# Matching a Nanobody to a Mixed Strand Surface on a DUF6385 Domain-Containing Protein

The target was the DUF6385 domain-containing protein from *Brockia lithotrophica*. The site facing the binder posed a mixed chemical problem: small greasy patches lay beside serines, acids and bases, so a side chain that suited one neighbour could offend the next. The binder was a nanobody, numbered sequentially along the chain shown, as was the target.

Target sequence: MRKTWRRPKCWPACRRPRIWPTIVWNVLPPFCLGPAFHEEFFPNVSVTYERLELLAQRTALDTMYSYAVVNRGEAPVVAQVEISPDGVHYAPDESISVQPHTTGVLVPKRYLRYTRLVLRTLQPAQMSLVDVYFQAQTRMQTDR

Starting binder sequence: EVQLVESGGGLVQAGGSLRLSCVASGITIENDLMAWYRQPPGNERDWVATIVSGGTDYADSVKGRFTVSRDNAKNTLYLQMNSLEPEDTATYYCWDLYYRIWGQGTLVTVSS

This is the structural model for those sequences.
């Protein structure tokens, strides 16, 4: 056994555990667990000195996910990941500062059911324009 | 009560050093994006330094002279100010992005 082996080499692959070769597979259909990519894109986000909360992502089933912040403007933009068990009560996680005309990447240290990105410039007269990517791998389960 | 309290300001000669402290009470600041701002007399509040999870960033006017740091055990944000110049004279404020709060400020006066 295995193993290792739980990850099939070819994706997506449906495999029965080697311990279920005979009776169980006649009664229960096999189901596949494989990675799925999902993303959300927030183009042309105007970031000012006012705190901006992007729409939260449902991250309960994500095995890994990242934010990328592409700063296309002339002011630095600060970004903080916030995580929440219920979509109402958030806690701070990782943060970065993204310089003008650069790309920053944020990978949360911890996960909860919901994750959002909070953005802001550092001075009242500053504004910038960013593109934000949320990209995640999740487990996809197919049911009968 | 949730608050940030700055201290360590005072009168200092040009070329001198000063360390500001920002003690948080009623909250934990360990993972927060935090910053120092300053308001020179008769002017608007200007950004000075930011601390994020993996690093720090500084306004050009203070880069190389100021250092921001955080002591999680003491729930305190610091600003080490070296090679002070008269134009650094200001009231210094700490700020927390998540809690959306400012401290009351501490005055730094740098004399020639």
């Amino acid at each position: 056994m295995r193993k290792t082996w739980r990850r099939p080499k070819c994706w997506p692959a449906c495999r029965r555990p080697r311990i279920w070769p005979t009776i169980v597979w006649n009664v229960l259909p096999p189901f596949c667990l494989g990675p799925a990519f999902h993303e959300e894109f927030f183009p042309n986000v105007s970031v000012t000195y006012e705190r901006l909360e992007l729409l939260a992502q449902r991250t309960a089933l994500d095995t890994m996910y990242s934010y990328a912040v592409v700063n296309r403007g002339e002011a630095p933009v600060v970004a903080q990941v916030e995580i929440s068990p219920d979509g109402v009560h958030y806690a701070p996680d990782e943060s970065i500062s993204v310089q003008p005309h650069t790309t920053g990447v944020l990978v949360p240290k911890r996960y909860l059911r919901y994750t959002r990105l909070v953005l802001r410039t550092l001075q009242p007269a500053q504004m910038s324009l960013v593109d934000v990517y949320f990209q995640a791998q999740t487990r996809m389960q197919t049911d009968r | 009560e949730v608050q940030l309290v700055e201290s360590g300001g005072g009168l200092v000669q040009a070329g001198g050093s000063l360390r500001l402290s920002c003690v948080a009470s009623g909250i934990t600041i360990e993972n927060d994006l935090m910053a120092w701002y300053r308001q020179p007399p008769g002017n608007e509040r200007d950004w000075v330094a930011t601390i994020v999870s993996g690093g720090t960033d500084y306004a050009d006017s203070v880069k190389g002279r100021f250092t921001v740091s955080r002591d999680n055990a003491k729930n305190t944000l610091y600003l080490q100010m070296n090679s002070l110049e008269p134009e650094d004279t200001a009231t210094y404020y700490c700020w927390d992005l998540y809690y959306r709060i400012w401290g009351q400020g501490t005055l730094v006066t740098v004399s020639s």

On the target, Val78, Ile96 and Leu122 offered hydrophobic surface. Ser95 and Ser97 offered hydrogen bonds, Glu82, Asp93 and Glu94 carried negative charge, and Arg51, Lys109 and Arg120 carried positive charge. In the starting model, the binder's second CDR lay along target residues 94 to 99. Its first CDR lay near Gln80 and Pro92, and its third near Arg51, Arg120 and the stretch from Tyr90 to Pro92. Framework residues Tyr37 and Trp47 covered Leu122.

Structures and outcomes alike were computed: a model predicted each complex, and its rating of the interface stood in for binding, which was never measured. Each trial was compared with the reference, the best design up to that point.

## 1. Val52→Arg and Asp57→His

Both replacements lay in CDR2. In the reference, binder Val52 packed on target Ser95 and Ile96, while binder Asp57 hydrogen-bonded to target Ser97 and Gln99. Here the pair was predicted to lower binding, and the reference stayed in place. The variant was not placed reliably enough for new contacts to be read. A likely reason is that a long, charged arginine suited the hydrophobic Ile96 poorly.

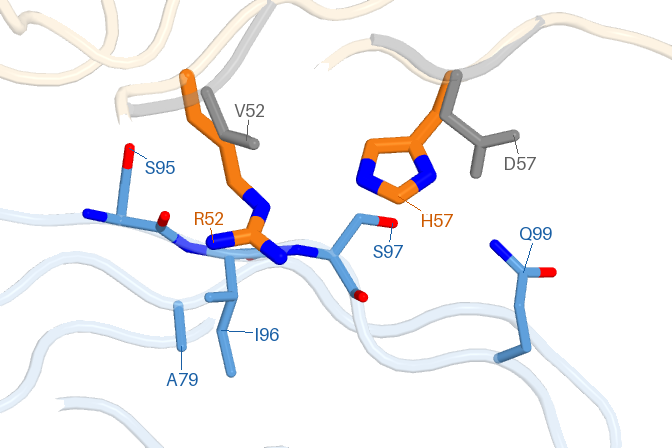
Val52→Arg and Asp57→His, laid onto the earlier design's pose, with old side chains in gray, new ones in orange and target residues Ala79, Ser95, Ile96, Ser97 and Gln99 in blue. In every panel, a dashed line is a polar contact in that particular model; a bond that most other predictions lack is treated as absent in the text.

## 2. Asn31→Thr and Val52→Leu

Binder Asn31, in CDR1, packed on target Pro92 and made a backbone hydrogen bond to Gln80. Val52 again covered target Ser95 and Ile96. The combined replacement probably impaired binding, by the model's estimate, and was not carried forward. Its pose was too uncertain to show what replaced those contacts. Leucine's extra bulk may have fitted poorly beside Ser95, but the pair leaves the two effects unseparated.

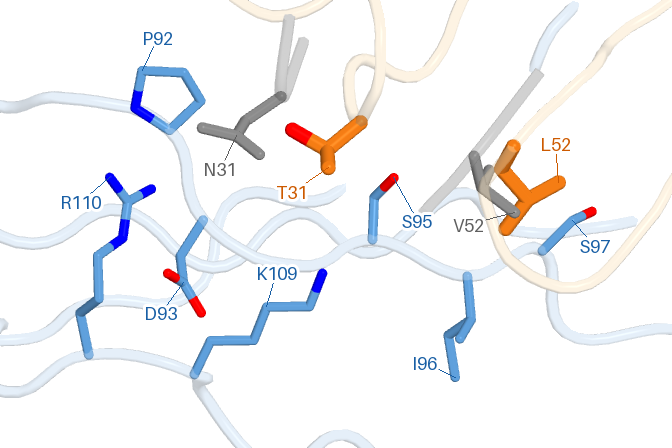
Asn31→Thr and Val52→Leu near target residues Pro92, Asp93, Ser95, Ile96, Ser97, Lys109 and Arg110.

## 3. Arg100→Gln

Binder Arg100, in CDR3, packed on target Arg51 despite their like charges, and formed a salt bridge with target Glu53. Should Arg100→Gln have been adopted, the target was expected to be held more weakly, so the reference was kept. No dependable new contacts emerged. Neutral glutamine would have eased the repulsion from Arg51, but it could not keep the salt bridge, which may explain the loss.

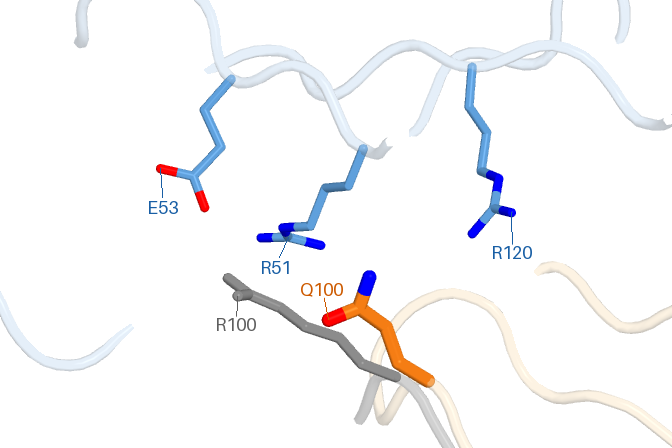
Arg100→Gln beside target residues Arg51, Glu53 and Arg120.

## 4. Val52→Thr and Gly54→Gln

Val52 packed on target Ser95 and Ile96, and its CDR2 neighbour Gly54 made only marginal contact with Ser95. Computationally, the binder carrying both replacements bound favorably compared with the reference, and it became the new one. Thr52 kept the packing and added a side-chain hydrogen bond to the backbone of Ser95. Gln54 packed on Ile96 and shared a backbone hydrogen bond with Ser95. Binder Leu97 also gained packing on target Gln80 and Arg120, although Tyr37 lost its hydrogen bond to Arg120. Side chains both polar and able to pack probably suited this mixed strand, though the pair cannot show which mattered more.

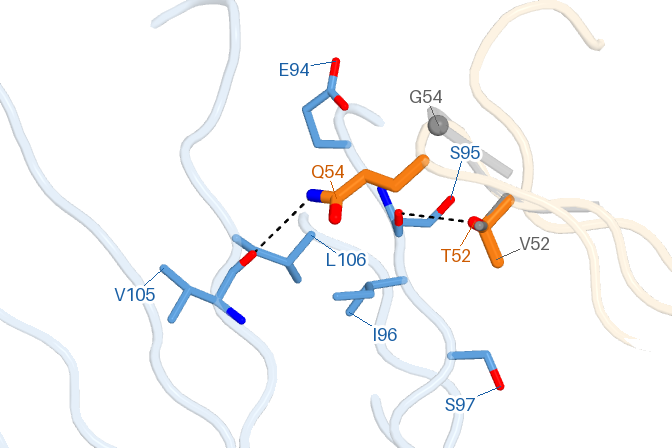
Val52→Thr and Gly54→Gln near target residues Glu94, Ser95, Ile96, Ser97, Val105 and Leu106.

## 5. Thr52→Ser and Asp57→Ser

Binder Thr52 now packed on target Ser95 and Ile96 and hydrogen-bonded to the Ser95 backbone, while Asp57 hydrogen-bonded to Gln99. The predicted verdict on the double variant was a greatly impaired binder, and the reference stood. The model settled on no trustworthy arrangement. Serine at 52 retains a hydroxyl but lacks threonine's methyl group, so lost packing is one plausible cause. The loss of Asp57's charge is another.

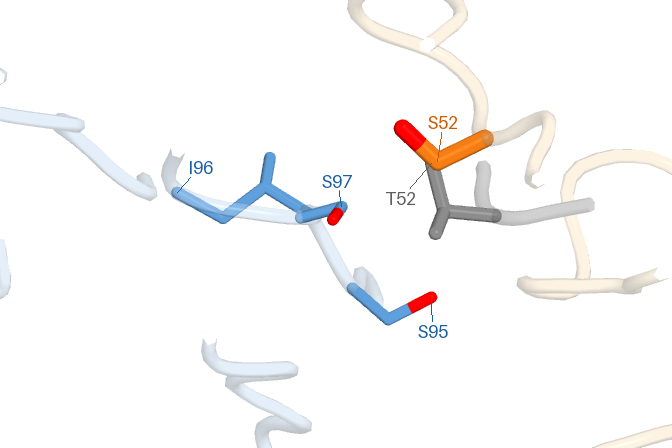
Thr52→Ser beside target residues Ser95, Ile96 and Ser97.

## 6. Gln54→Gly and Tyr98→Arg

Binder Gln54 packed on target Ile96 and paired through its backbone with Ser95. Tyr98, in CDR3, packed on target Glu82, Tyr90 and Pro92, and its side chain hydrogen-bonded to the Tyr90 backbone. Here the two replacements together were predicted to lower binding severely, and they were dropped. The new contacts could not be resolved. Glycine removed the side chain that had covered Ile96, a likely contributor, but the trial does not divide the blame.

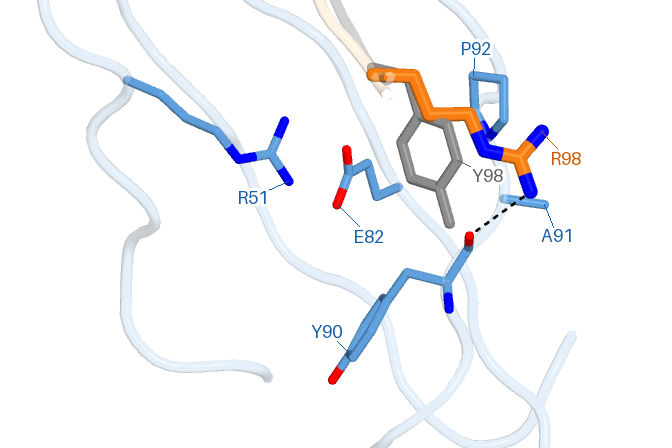
Tyr98→Arg near target residues Arg51, Glu82, Tyr90, Ala91 and Pro92.

## 7. Ser53→Asp

Binder Ser53, in CDR2, packed on and hydrogen-bonded to target Glu94, and made hydrogen bonds with Ser95 through both its backbone and its side chain. Ser53→Asp probably impaired binding badly, according to the model, and the reference was retained. The altered interface was not predicted clearly. Placing a second negative charge beside Glu94 would be expected to cause repulsion.

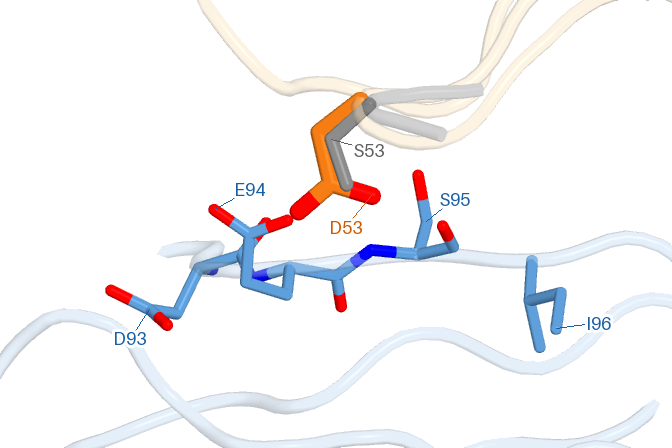
Ser53→Asp, laid onto the earlier design's pose, near target residues Asp93, Glu94, Ser95 and Ile96.

## 8. Ser53→Ile

The same binder serine, with the same contacts to target Glu94 and Ser95, was exchanged for a larger hydrophobic residue. Should Ser53→Ile have been adopted in this reference, the target was predicted to be held much more weakly. It was not adopted, and its contacts remained unclear. Isoleucine cannot make the side-chain hydrogen bonds that serine made, which may account for the result in this setting.

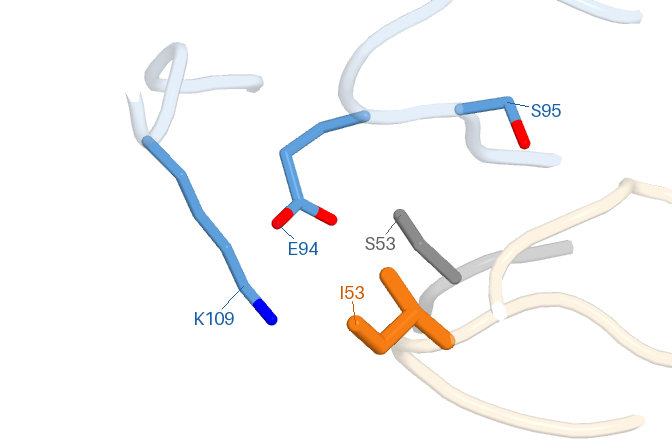
Ser53→Ile near target residues Glu94, Ser95 and Lys109.

## 9. Leu33→Arg and Arg100→Val

Binder Leu33, in CDR1, packed on target Val78 and Ser95 and made a backbone hydrogen bond to Gln80. Arg100 packed on the like-charged Arg51. Computationally, the doubly changed binder bound very unfavorably compared with the reference, which was kept. No firm contacts could be assigned. Putting a charged arginine against hydrophobic Val78 was probably costly, although the contribution of Val100 was not isolated.

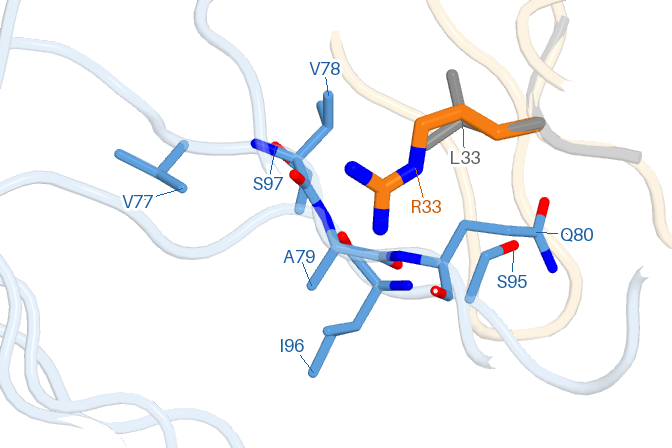
Leu33→Arg, laid onto the earlier design's pose, near target residues Val77, Val78, Ala79, Gln80, Ser95, Ile96 and Ser97.

## 10. Asn31→Met and Arg100→Asp

Binder Asn31 now packed on target Asp93, and Arg100 still sat against Arg51. The predicted verdict on the double variant was an improved binder, and it became the reference. Met31 packed on target Pro92, Asp93 and Glu94, while Asp100 had no steady partner. Binder Trp95 gained packing on target Tyr49, but Tyr98 lost its packing on Tyr90. Methionine's longer side chain probably covered more surface, and Asp100 removed the like charge facing Arg51; their shares remain unknown.

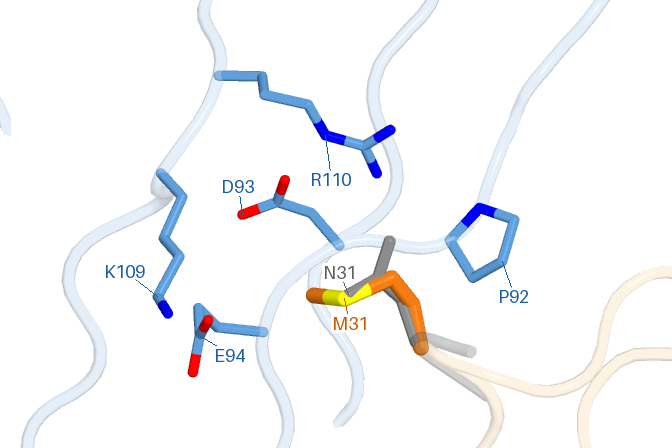
Asn31→Met near target residues Pro92, Asp93, Glu94, Lys109 and Arg110.

## 11. Thr52→Ile

Binder Thr52 packed on target Ser95 and Ile96. Here Thr52→Ile was predicted to lower binding sharply, leaving the reference unchanged. Ile52 kept both contacts and added Ser97, but binder Asp57 lost its hydrogen bond to Ser97 and Gln54 no longer packed on Ile96. A bulkier, wholly nonpolar side chain may have disturbed its neighbours, though the contacts alone do not explain so large a drop.

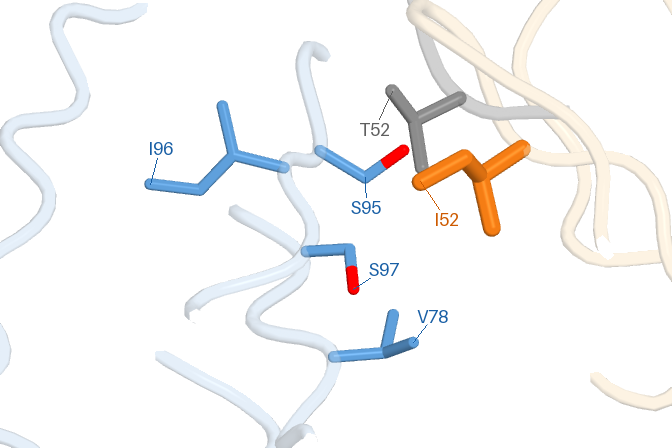
Thr52→Ile near target residues Val78, Ser95, Ile96 and Ser97.

## 12. Ser53→Asp and Asp57→Ser

Binder Ser53 contacted target Glu94 and Ser95 as before, and Asp57 hydrogen-bonded to Ser97 and Gln99. The pair probably impaired binding, on the model's reckoning, and was set aside. Asp53 kept its hydrogen bonds with Ser95 and its packing on Glu94, but lost the hydrogen bond to Glu94. Ser57 made only marginal contact with Ser97 and Gln99. Repulsion between Asp53 and Glu94 is a likely factor, alongside the lost bonds at position 57.

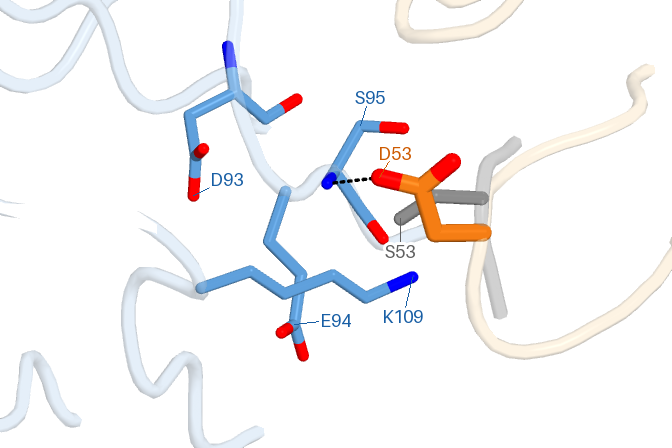
Ser53→Asp near target residues Asp93, Glu94, Ser95 and Lys109.

## 13. Tyr98→Arg

Binder Tyr98 packed on target Glu82, Ala91 and Pro92 and hydrogen-bonded to the Tyr90 backbone. Should Tyr98→Arg have been adopted, the target was predicted to be held about equally tightly; the reference was nevertheless retained. Arg98 kept only the packing on Pro92, and Met31 lost its contacts with Pro92, Asp93 and Glu94. New backbone hydrogen bonds from binder Asp32 and Ser53 to Ser95 may have offset these losses.

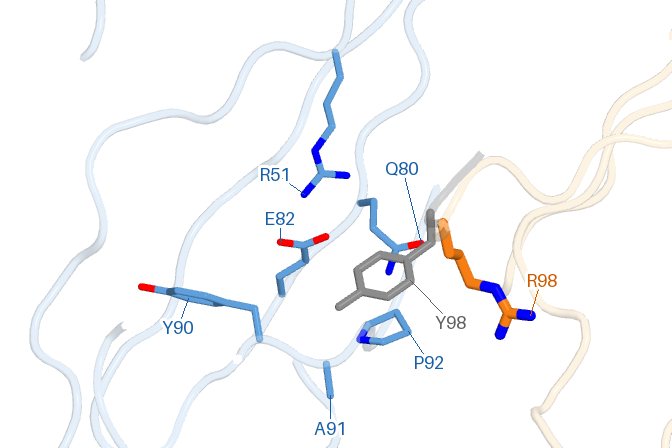
Tyr98→Arg near target residues Arg51, Gln80, Glu82, Tyr90, Ala91 and Pro92.

## 14. Gln54→Leu

Binder Gln54 packed on target Ile96. Computationally, the binder carrying Gln54→Leu bound unfavorably compared with the reference, and the glutamine stayed. Leu54 still packed on Ile96, while binder Trp95 lost Tyr49 and Tyr98 regained Tyr90. The contacts give no clear explanation. Leucine's lack of a polar group near Ser95 and Glu94 may have counted against it.

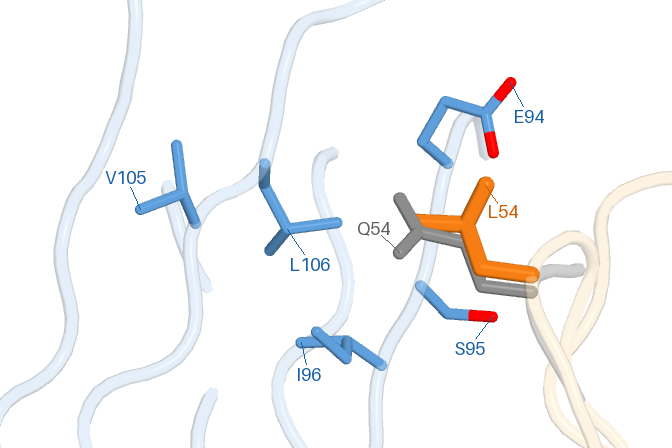
Gln54→Leu near target residues Glu94, Ser95, Ile96, Val105 and Leu106.

## 15. Asp32→Arg and Thr50→Met

Binder Asp32, in CDR1, made slight contact with target Gln80 and Pro92, and Thr50, in CDR2, with Val78 and Leu122. The predicted verdict on the double variant was a severely impaired binder, so the reference held. Yet Arg32 packed on Pro92, Met50 packed on Val78, Ser97 and Leu122, and Asp100 formed a salt bridge with Arg120. Met31 lost Pro92 and Trp95 lost Tyr49. These losses seem too small to explain the outcome; crowding by the larger Met50 is only a possibility.

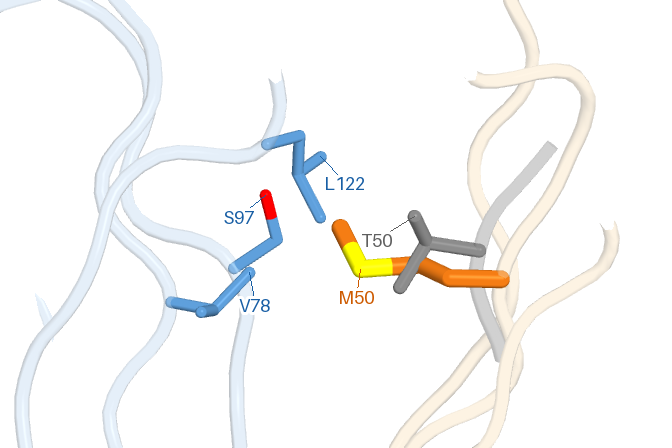
Thr50→Met near target residues Val78, Ser97 and Leu122.

## 16. Ser53→Gly and Gln54→Leu

Binder Ser53 held target Glu94 and Ser95 through packing and hydrogen bonds, and Gln54 packed on Ile96. Here the pair was predicted to lower binding markedly, and neither replacement was kept. Gly53 was left with only faint contact to Glu94 and Ser95, while Leu54 still covered Ile96. The loss of the serine side chain and its hydrogen bonds probably contributed.

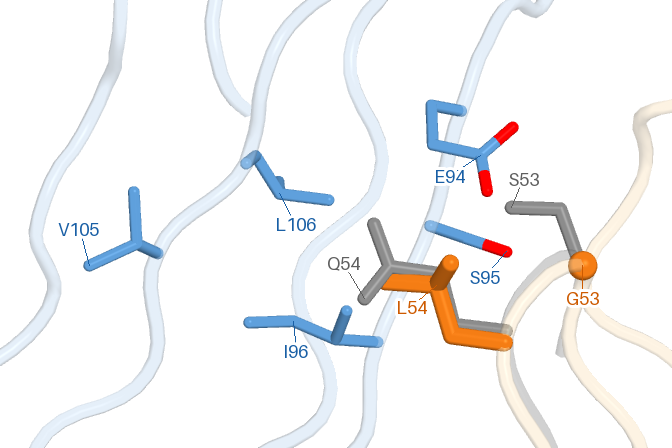
Ser53→Gly and Gln54→Leu near target residues Glu94, Ser95, Ile96, Val105 and Leu106.

## 17. Asp32→His and Ser53→Ile

Binder Asp32 had little contact with target Gln80 and Pro92, whereas Ser53 was well engaged with Glu94 and Ser95. Together, the replacements probably improved binding, as modelled, and the variant became the reference. His32 packed on Pro92. Ile53 packed on Glu94 and Lys109 and kept its backbone hydrogen bond to Ser95, while Gln54 gained a hydrogen bond to Glu94. The histidine ring may have offered Pro92 a better packing surface than the short acid. Since Ile53 alone had fared badly in an earlier reference, its value appears to depend on its surroundings.

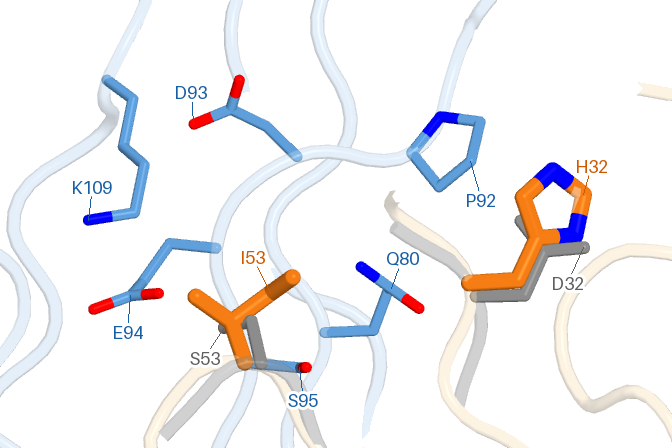
Asp32→His and Ser53→Ile near target residues Gln80, Pro92, Asp93, Glu94, Ser95 and Lys109.

## 18. Tyr98→Phe

Binder Tyr98 packed on target Glu82, Tyr90 and Pro92 and hydrogen-bonded to the Tyr90 backbone. Should Tyr98→Phe be adopted, the target was predicted to be held more tightly, and the variant replaced the reference. Phe98 gave up the hydrogen bond but kept all the packing and added Ala91. An aromatic ring without a polar hydroxyl probably suited this patch well.

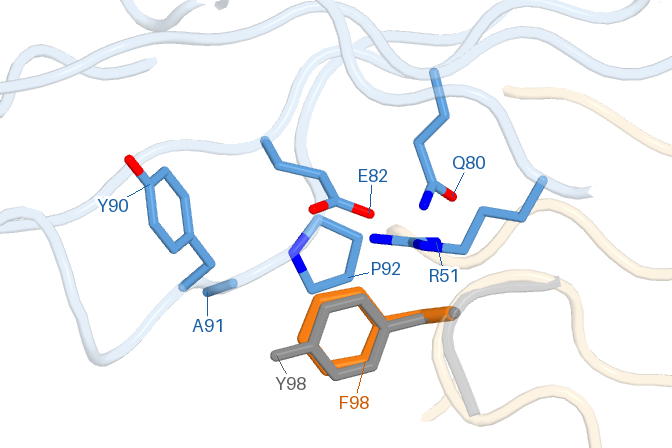
Tyr98→Phe near target residues Arg51, Gln80, Glu82, Tyr90, Ala91 and Pro92.

## The resulting design

The best design was the one carrying Phe98. It was predicted to bind far better than the starting nanobody, and its modelled interface was confident. It combined Met31, His32, Thr52, Ile53, Gln54, Phe98 and Asp100.

Final binder sequence: EVQLVESGGGLVQAGGSLRLSCVASGITIEMHLMAWYRQPPGNERDWVATITIQGTDYADSVKGRFTVSRDNAKNTLYLQMNSLEPEDTATYYCWDLFYDIWGQGTLVTVSS

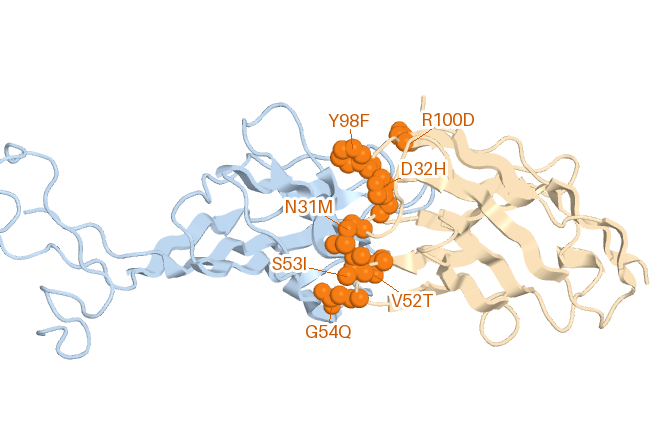
The whole final complex, with the target in pale blue, the binder in pale orange and the side chains that differ from the start as orange spheres.

## What this target wants from a binder

The predictions favor a CDR2 that is polar yet able to pack along target residues 94 to 97. At binder position 52, threonine did best: isoleucine alone was much worse, and arginine, leucine and serine failed in pairs. Glutamine suited position 54 better than leucine, and reached Glu94, Ser95 and Ile96 in the final model. Asp57 is best kept for its hydrogen bonds to Ser97 and Gln99, although its replacements were never tested alone.

Position 53 depends on context. Aspartate is best avoided beside Glu94, whereas isoleucine failed alone but succeeded later with His32.

In CDR1, the predictions favor Met31 for covering the surface near Asp93 and Lys109, His32 for packing on Pro92, and a hydrophobic Leu33 against Val78. Each was tested only in combination, so these lessons are tentative.

In CDR3, phenylalanine at 98 was the clearest gain, packing across Glu82 to Pro92; arginine was merely tolerated when tested alone. Asp100, which ended in a salt bridge with Arg120, was favored together with Met31, while glutamine there was worse than the original arginine. Framework Tyr37 and Trp47, never altered, continued to cover Leu122 and are sensibly left in place.